The starting design is a 124-residue nanobody set against a helical face of the CRISPR-associated endoribonuclease Cas2 from Verrucomicrobiota. Every structure and effect described here comes from a computed prediction of the interface, not from measurement.

Target sequence: MLTIVAYDIADPKRLRAVAKACEDFGVRVQYSVFECRLEADRFDDFWIELQGIIEPKEDRLVAYRVCAACARGIQTAGCMVCSEKAVAYVL

Starting design: DVQLVESGGGLVHPGGSLRLSCAASGRISSLSTVGWFRQAPGKDREFVAAILIRIDFTYYADSVQGRFTISRDNDKNSVYLQMNSLKPEDTAVYYCAARPRPRYGEREEDYDYWGRGTQVTVSS

Predicted structure:
């Protein structure tokens, strides 16, 4: 199941911690947006970890579950690869 | 439950260094958060430093940033606090604290297990 995780973190230290956690569970596609392809129990553990890192009064965290049909319709332009380990999606 | 035992406290001159150790009774799980707090006489216990074990992420109170380094030894089930460029203001009882789940926490209530503390005195 594809899940899009996005965040807006007010503190630079928390931002680095959030990003570091996300890199273990997904592929960065924008500065603060990751595509995660995880089984439900692994995603739940990841989500619990992220919630522990953020400050709810200052930070924003969101996950959008994407069905298989909708995932096949994803469109991209420009560079999709943000790291040497990332793989471009075929549209 | 986790038992935490601090060691390495002592007396040191200003500008000196000390290394504190926090030994845990069981394995420090990869999901644990481990931190250091300190309490000077007549003051509230305050946050010093912490590490999110799974992602190996460290963070510090502003007053110690650049002088103190928290680290861990997976094989020894221990966390360390290297304290350099010590000042009289660093004089306090230092406490190791742990939480079995990830938490970017700087408050006492963010931590579940506490050691008994070790005295650090910085004096001319």
């Amino acid at each position: 199941m594809l899940t899009i995780v996005a965040y807006d973190i007010a503190d630079p230290k928390r931002l680095r911690a959030v990003a570091k956690a996300c890199e273990d569970f997904g592929v960065r596609v924008q500065y603060s947006v990751f595509e995660c392809r995880l089984e439900a129990d692994r995603f739940d553990d990841f989500w619990i970890e992220l919630q522990g890192i953020i400050e709810p009064k200052e930070d924003r965290l969101v996950a959008y579950r994407v069905c298989a049909a909708c995932a096949r319709g994803i469109q991209t332009a420009g560079c999709m690869v943000c790291s040497e380990k990332a793989v471009a999606y075929v549209l | 439950d986790v038992q935490l035992v601090e060691s390495g406290g002592g007396l040191v001159h200003p500008g000196g260094s000390l290394r504190l150790s926090c030994a845990a009774s069981g394995r420090i799980s990869s999901l644990s958060t481990v931190g250091w707090f300190r309490q000077a006489p007549g003051k509230d216990r305050e946050f010093v430093a912490a590490i999110l074990i799974r992602i190996d992420f460290t963070y510090y109170a502003d007053s110690v940033q650049g002088r103190f380094t928290i680290s861990r030894d997976n094989d020894k089930n221990s966390v360390y606090l290297q304290m350099n460029s010590l000042k009289p203001e660093d004089t306090a009882v230092y406490y190791c604290a742990a939480r079995p789940r990830p938490r970017y926490g700087e408050r006492e209530e963010d931590y579940d297990y506490w050691g008994r503390g070790t005295q650090v005195t910085v004096s001319s």

Residues are numbered sequentially along each chain, not by an antibody scheme. The binder's CDR2 makes most of the contacts. Its R54 forms salt bridges with target D24 and E49 and rests against target F25. Binder I55 covers target A17, K20 and A21, F57 lies along target K13, R16 and A17, and L52 meets target I53. Backbone hydrogen bonds link binder I55 and D56 to target K20, and framework Y60 to target K13. From CDR3, P102 sits against target E49, while Y104 contacts target K13, R14 and I53 and makes a main-chain hydrogen bond with target G52.

## Trial 1

P100V, in CDR3, gives a large predicted gain. Neither proline nor valine holds a steady contact with the target, and binder L52 loosens against target I53, so the contacts do not explain the result. Removing the proline ring may let the loop settle into a more suitable shape. This variant becomes the baseline.

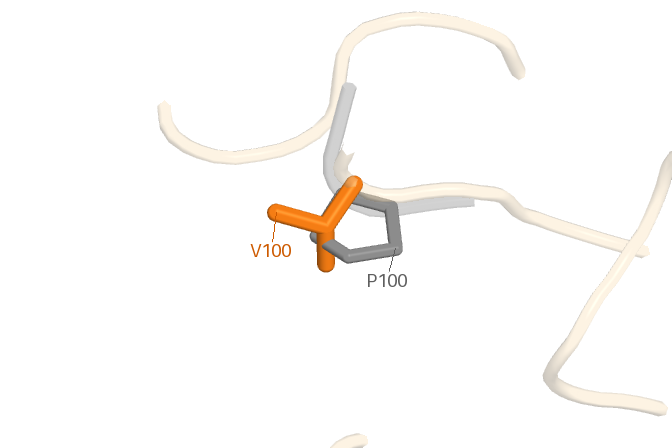
P100V, with no target residue near enough to draw; close-ups show old side chains in gray, new ones in orange and target residues in blue. Dashes in these pictures mark polar contacts in a single prediction; some don't hold up in repeat predictions, and the text doesn't count them.

## Trial 2

With I55L in CDR2 and P102N in CDR3, the modelled interaction gets much weaker. L55 keeps the bond to target K20 but trades target A17 for E49. N102 hydrogen-bonds to target E49, replacing proline's packing on target I48 and E49. Binder R54 loses its packing against target D24, and D56 its bond to target K20. New contacts, including a salt bridge from binder E106 to target K13, apparently do not compensate. Neither mutation is kept.

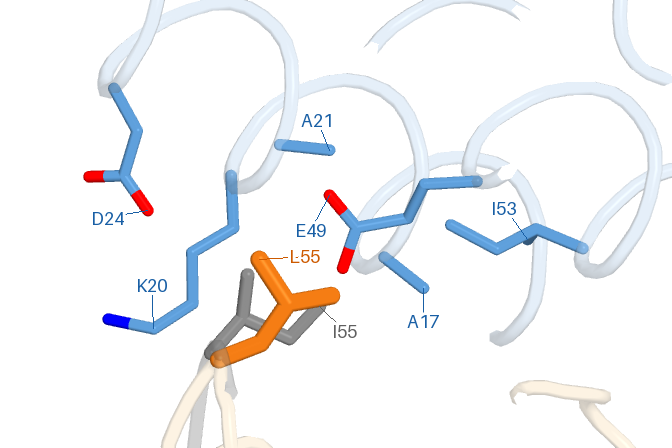
I55L among target A17, K20, A21, D24, E49 and I53.

## Trial 3

The CDR2 mutations L52Y, I55V and F57I make a far poorer predicted binder. The model cannot place it reliably, so its contacts are unknown. Valine and isoleucine would offer less surface to the target helix around A17, and tyrosine adds bulk where L52 only grazes target A17 and I53. Any of the three could be responsible, and the baseline stands.

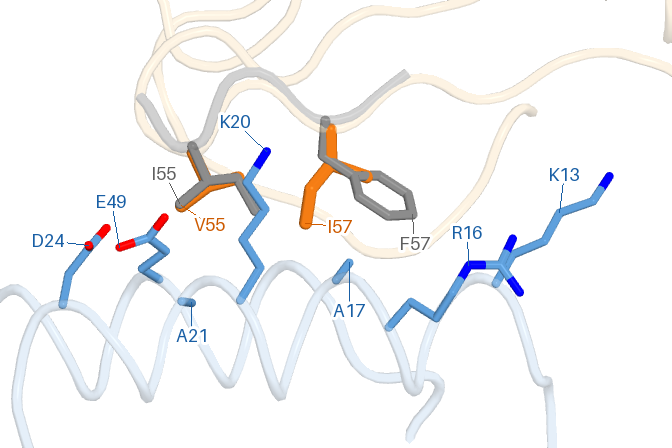
I55V and F57I, overlaid on the baseline pose, with target K13, R16, A17, K20 and A21.

## Trial 4

Combining R54K and D56R in CDR2 causes a large predicted loss. No dependable binding geometry emerges. Lysine keeps the positive charge but may not bridge target D24 and E49 as arginine's broad guanidinium group does. An arginine at 56 also brings positive charge near target K20, a possible source of repulsion. Both are discarded.

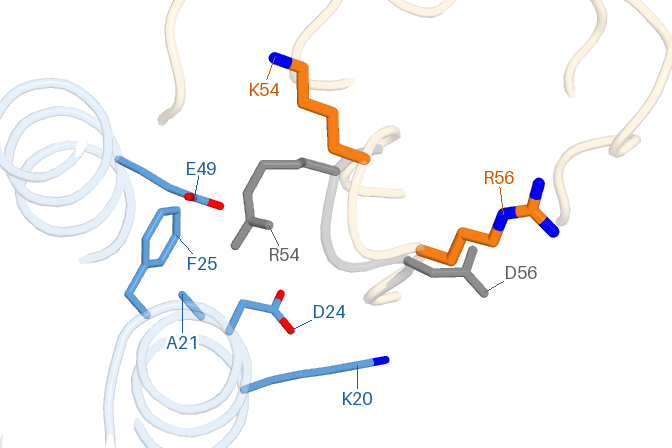
R54K and D56R, overlaid on the baseline pose, near target K20, D24, F25 and E49.

## Trial 5

When L31F in CDR1 joins P102I and R107D in CDR3, the modelled interface deteriorates sharply. The variant's position on the target is uncertain. Of the replaced residues, only P102 has steady contacts, with target I48 and E49. Its loss is a plausible cause, although the charge reversal at 107 or the ring at 31 could act indirectly. The baseline is unchanged.

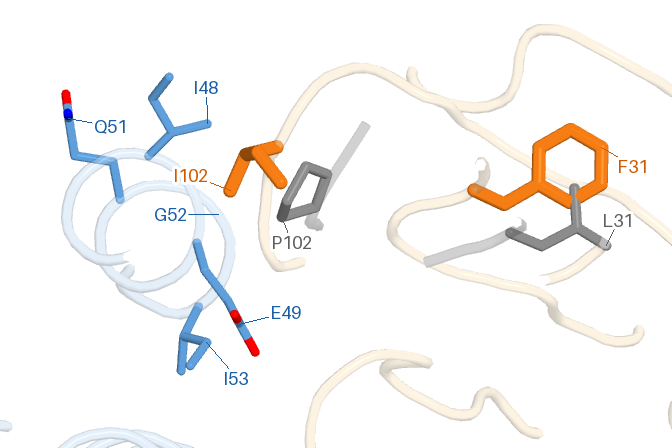
P102I and L31F, with target I48, E49, Q51, G52 and I53.

## Trial 6

A variant carrying D56N and F57M in CDR2 and R103Y in CDR3 is much less likely to bind, by the model. It has no well-defined pose. The mutations remove a negative charge near target K20 and the flat ring lying along target K13, R16 and A17. Binder R103 only brushes target G52 and I54, so the CDR2 changes seem likelier causes. None is retained.

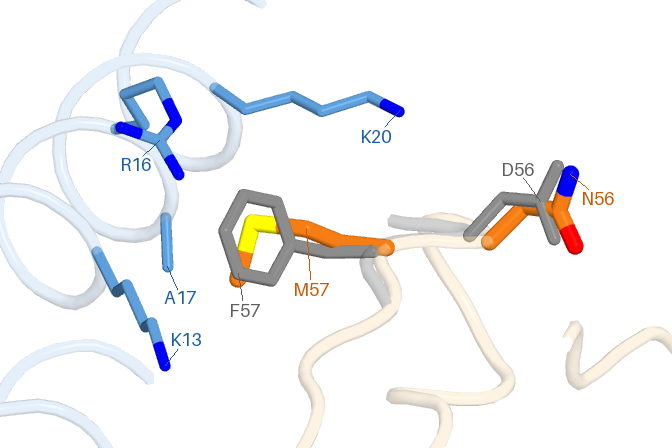
F57M and D56N, overlaid on the baseline pose, beside target K13, R16, A17 and K20.

## Trial 7

R54L alone produces a large predicted loss, and the model no longer settles on a pose. Leucine might still pack against target F25, but it cannot form the salt bridges with target D24 and E49. Together with trial 4, this suggests that the acidic pair needs arginine's charge and reach. R54 stays.

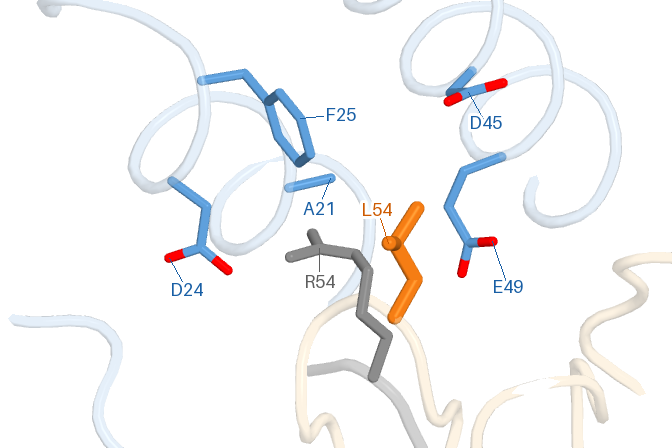
R54L facing target A21, D24, F25, D45 and E49.

## Trial 8

D56T in CDR2 and Y104H in CDR3 together yield a much poorer predicted binder, with no trustworthy placement. Histidine offers a smaller, more polar ring where tyrosine spans target K13, R14 and I53. Threonine removes the charge near target K20 and may disturb the backbone that bonds to it. These effects cannot be separated, and both mutations are dropped.

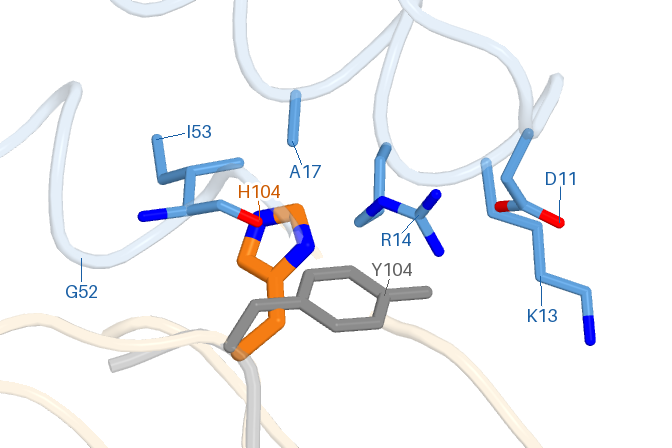
Y104H, overlaid on the baseline pose, with target D11, K13, R14, A17, G52 and I53.

## Trial 9

With F57W in CDR2 and P102D in CDR3, the modelled interaction becomes far weaker and the pose unresolved. Tryptophan may be too bulky for the phenylalanine's place along target K13, R16 and A17. Aspartate replaces proline's nonpolar ring with a negative charge beside target E49, which could repel it. The baseline remains.

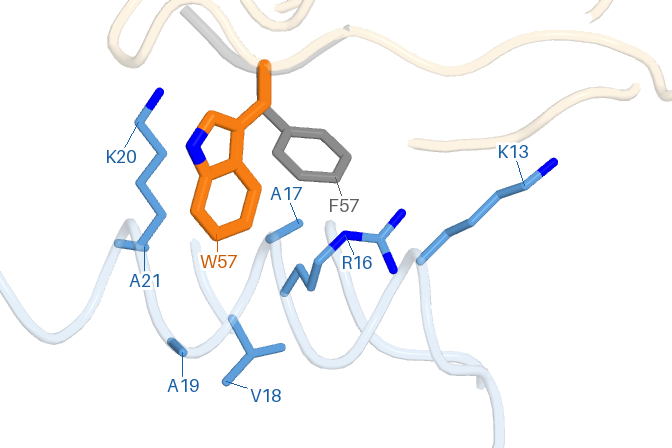
F57W, overlaid on the baseline pose, along the target helix from K13 to A21.

## Trial 10

The CDR2 pair L52M and I55V brings a large predicted loss. Both changes are conservative, yet the model finds no convincing arrangement. L52 has little contact to lose, whereas I55 fits over target A17, K20 and A21. Valine's missing carbon may matter against these small alanines, though I55V is not tested alone. Neither change is adopted.

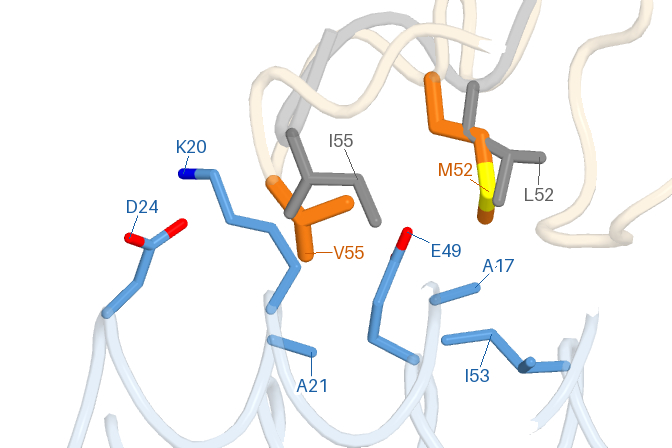
I55V and L52M near target A17, K20, A21 and I53.

## Trial 11

With I28T in CDR1 and R103K and Y104W in CDR3, the modelled interface improves. W104 keeps tyrosine's contacts with target K13, R14 and I53 and the main-chain bond to target G52, and it also reaches target A17. Position 28 has no steady contact before or after, and K103 only skims target G52. The larger ring is the most visible explanation, but its contribution is not isolated. All three enter the baseline.

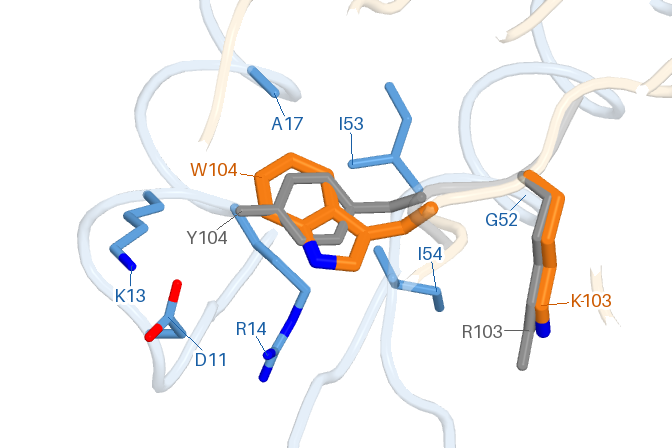
Y104W and R103K, with target K13, R14, A17, G52, I53 and I54.

## Trial 12

L31F in CDR1, with W104Y and R107D in CDR3, leaves the design far less likely to bind, by the model. Its placement is unreliable. Returning to tyrosine probably gives up the contact with target A17, but tyrosine supports a pose in earlier baselines, so this seems insufficient as an explanation. L31F and R107D, neither at a steady contact, also appear together in trial 5. The set is rejected.

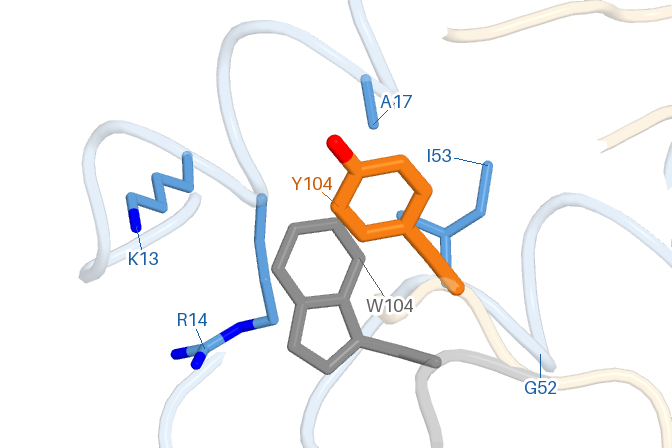
W104Y beside target K13, R14, A17, G52 and I53.

## Trial 13

I55G and Y59W, both in CDR2, make the modelled interaction much weaker, and no clear pose remains. Glycine removes the side chain covering target A17, K20 and A21 and may loosen the backbone that bonds to target K20. Binder Y59 has only marginal contact with target K13, though a tryptophan there could crowd the loop. The baseline holds.

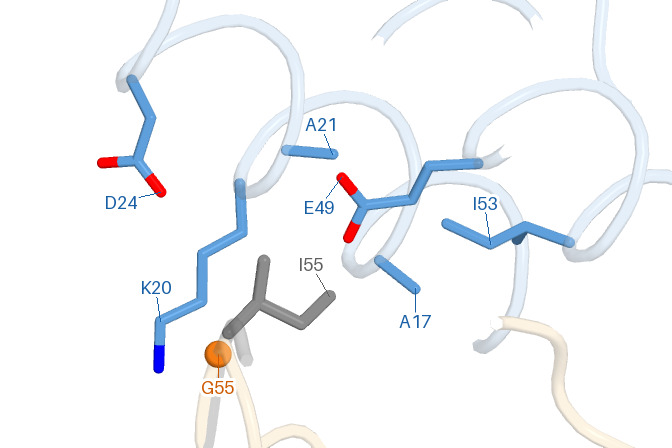
I55G, overlaid on the baseline pose, with target A17, K20, A21, D24, E49 and I53.

## Trial 14

L31F in CDR1 and R99I in CDR3 give a better predicted binder. Neither position touches the target steadily before or after, so contacts do not account for the gain. The more hydrophobic side chains may help support the loops. L31F is evidently tolerated here, which shifts suspicion in trials 5 and 12 toward the accompanying mutations, including their shared R107D. Both new mutations are carried forward.

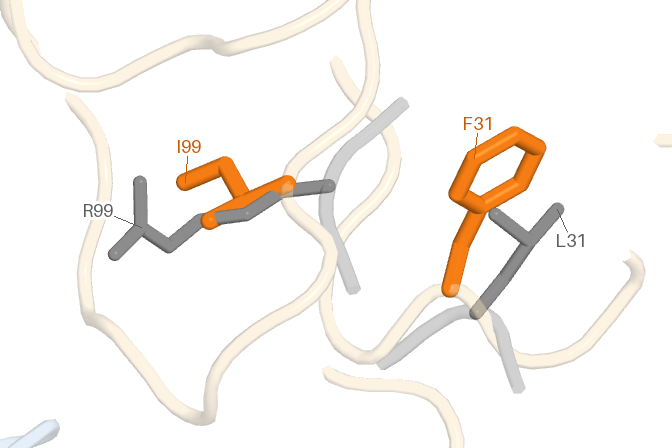
L31F and R99I, with no target residue near enough to draw.

## Trial 15

After P102I and W104G in CDR3, the modelled interface deteriorates severely, leaving the pose undetermined. Glycine removes the ring that covers target K13, R14, A17 and I53, while isoleucine replaces the proline against target I48 and E49. Both main CDR3 contacts change at once, so neither can be singled out. The baseline is kept.

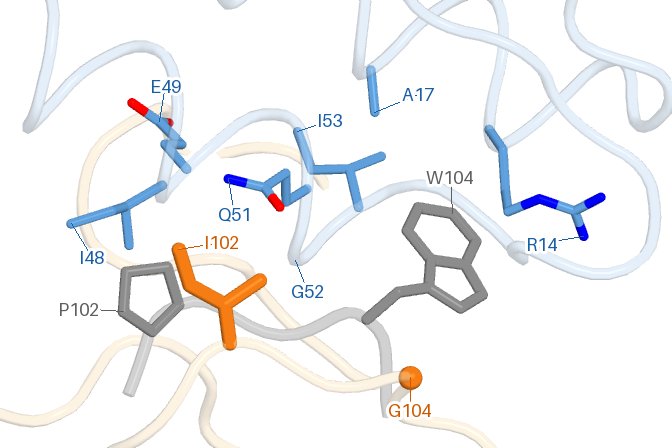
W104G and P102I, overlaid on the baseline pose, with target R14, A17, I48, E49, G52 and I53.

## Trial 16

The CDR3 mutations P102Q, K103R and W104Q result in a large predicted loss. The model cannot position this variant with confidence. Arginine at 103 is tolerated in earlier baselines, which points toward the glutamines. These flexible, polar side chains probably substitute poorly for two rigid rings that pack against the target around I48 and I53. None is taken forward.

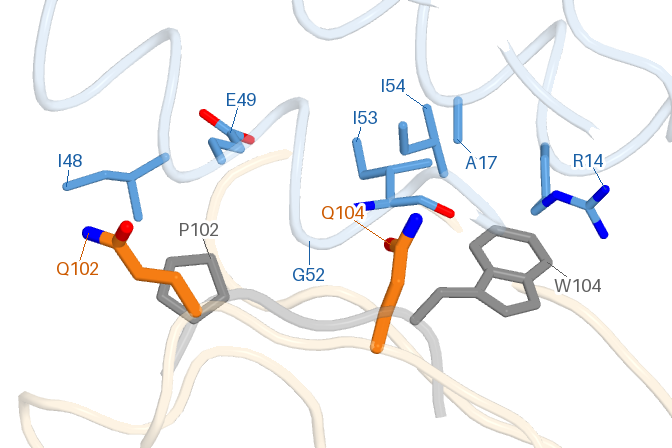
W104Q and P102Q, overlaid on the baseline pose, with target R14, A17, I48, E49, G52 and I53.

## Trial 17

P102T on its own makes a poorer predicted binder. Threonine gives up proline's packing on target I48 and E49 and merely grazes target G52. Binder K103 picks up contact with target E49 and a main-chain bond to target G52, and F57 reaches target K20, but R54 no longer packs against target D24. Proline appears to supply both packing and a useful loop shape, so it stays.

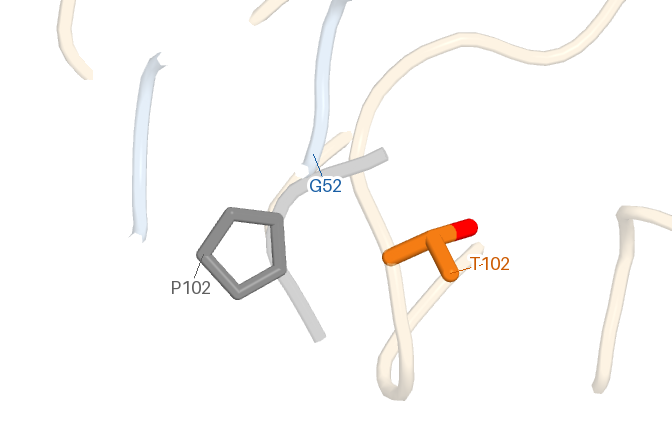
P102T near target G52, with the baseline binder overlaid on the new pose.

## The resulting design

The best design is the one from trial 14, carrying I28T, L31F, R99I, P100V, R103K and Y104W. It is a far better predicted binder than the start, and its interface is modelled with confidence. Most starting contacts persist, although binder F57 no longer packs on target K13.

Final design: DVQLVESGGGLVHPGGSLRLSCAASGRTSSFSTVGWFRQAPGKDREFVAAILIRIDFTYYADSVQGRFTISRDNDKNSVYLQMNSLKPEDTAVYYCAAIVRPKWGEREEDYDYWGRGTQVTVSS

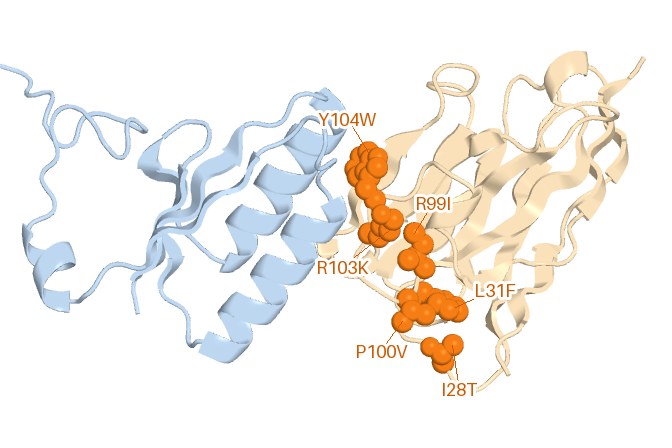
The whole final complex, with the target in pale blue, the binder in pale orange and side chains that differ from the start as orange spheres.

## What the target favors

The predictions favor arginine at binder position 54, bridging target D24 and E49, and proline at 102, against target I48 and E49. Single mutations support both. They also favor a large aromatic at 104, with tryptophan covering target K13, R14, A17 and I53 while its backbone bonds to target G52.

Along the target helix from K13 to A21, the favored residues are binder I55, D56 and F57, with L52 meeting target I53 and Y60 bonding to target K13. The evidence is less direct here, because replacements are tested only in combination or, for Y60, not at all. Away from the contacts, valine at 100 gives a large predicted gain, and F31 with I99 adds a further one.

The predictions argue against reshaping the CDR2 contact residues, even conservatively, replacing P102, or putting a small or polar side chain at 104. More tentatively, they also disfavor a negative charge at 107.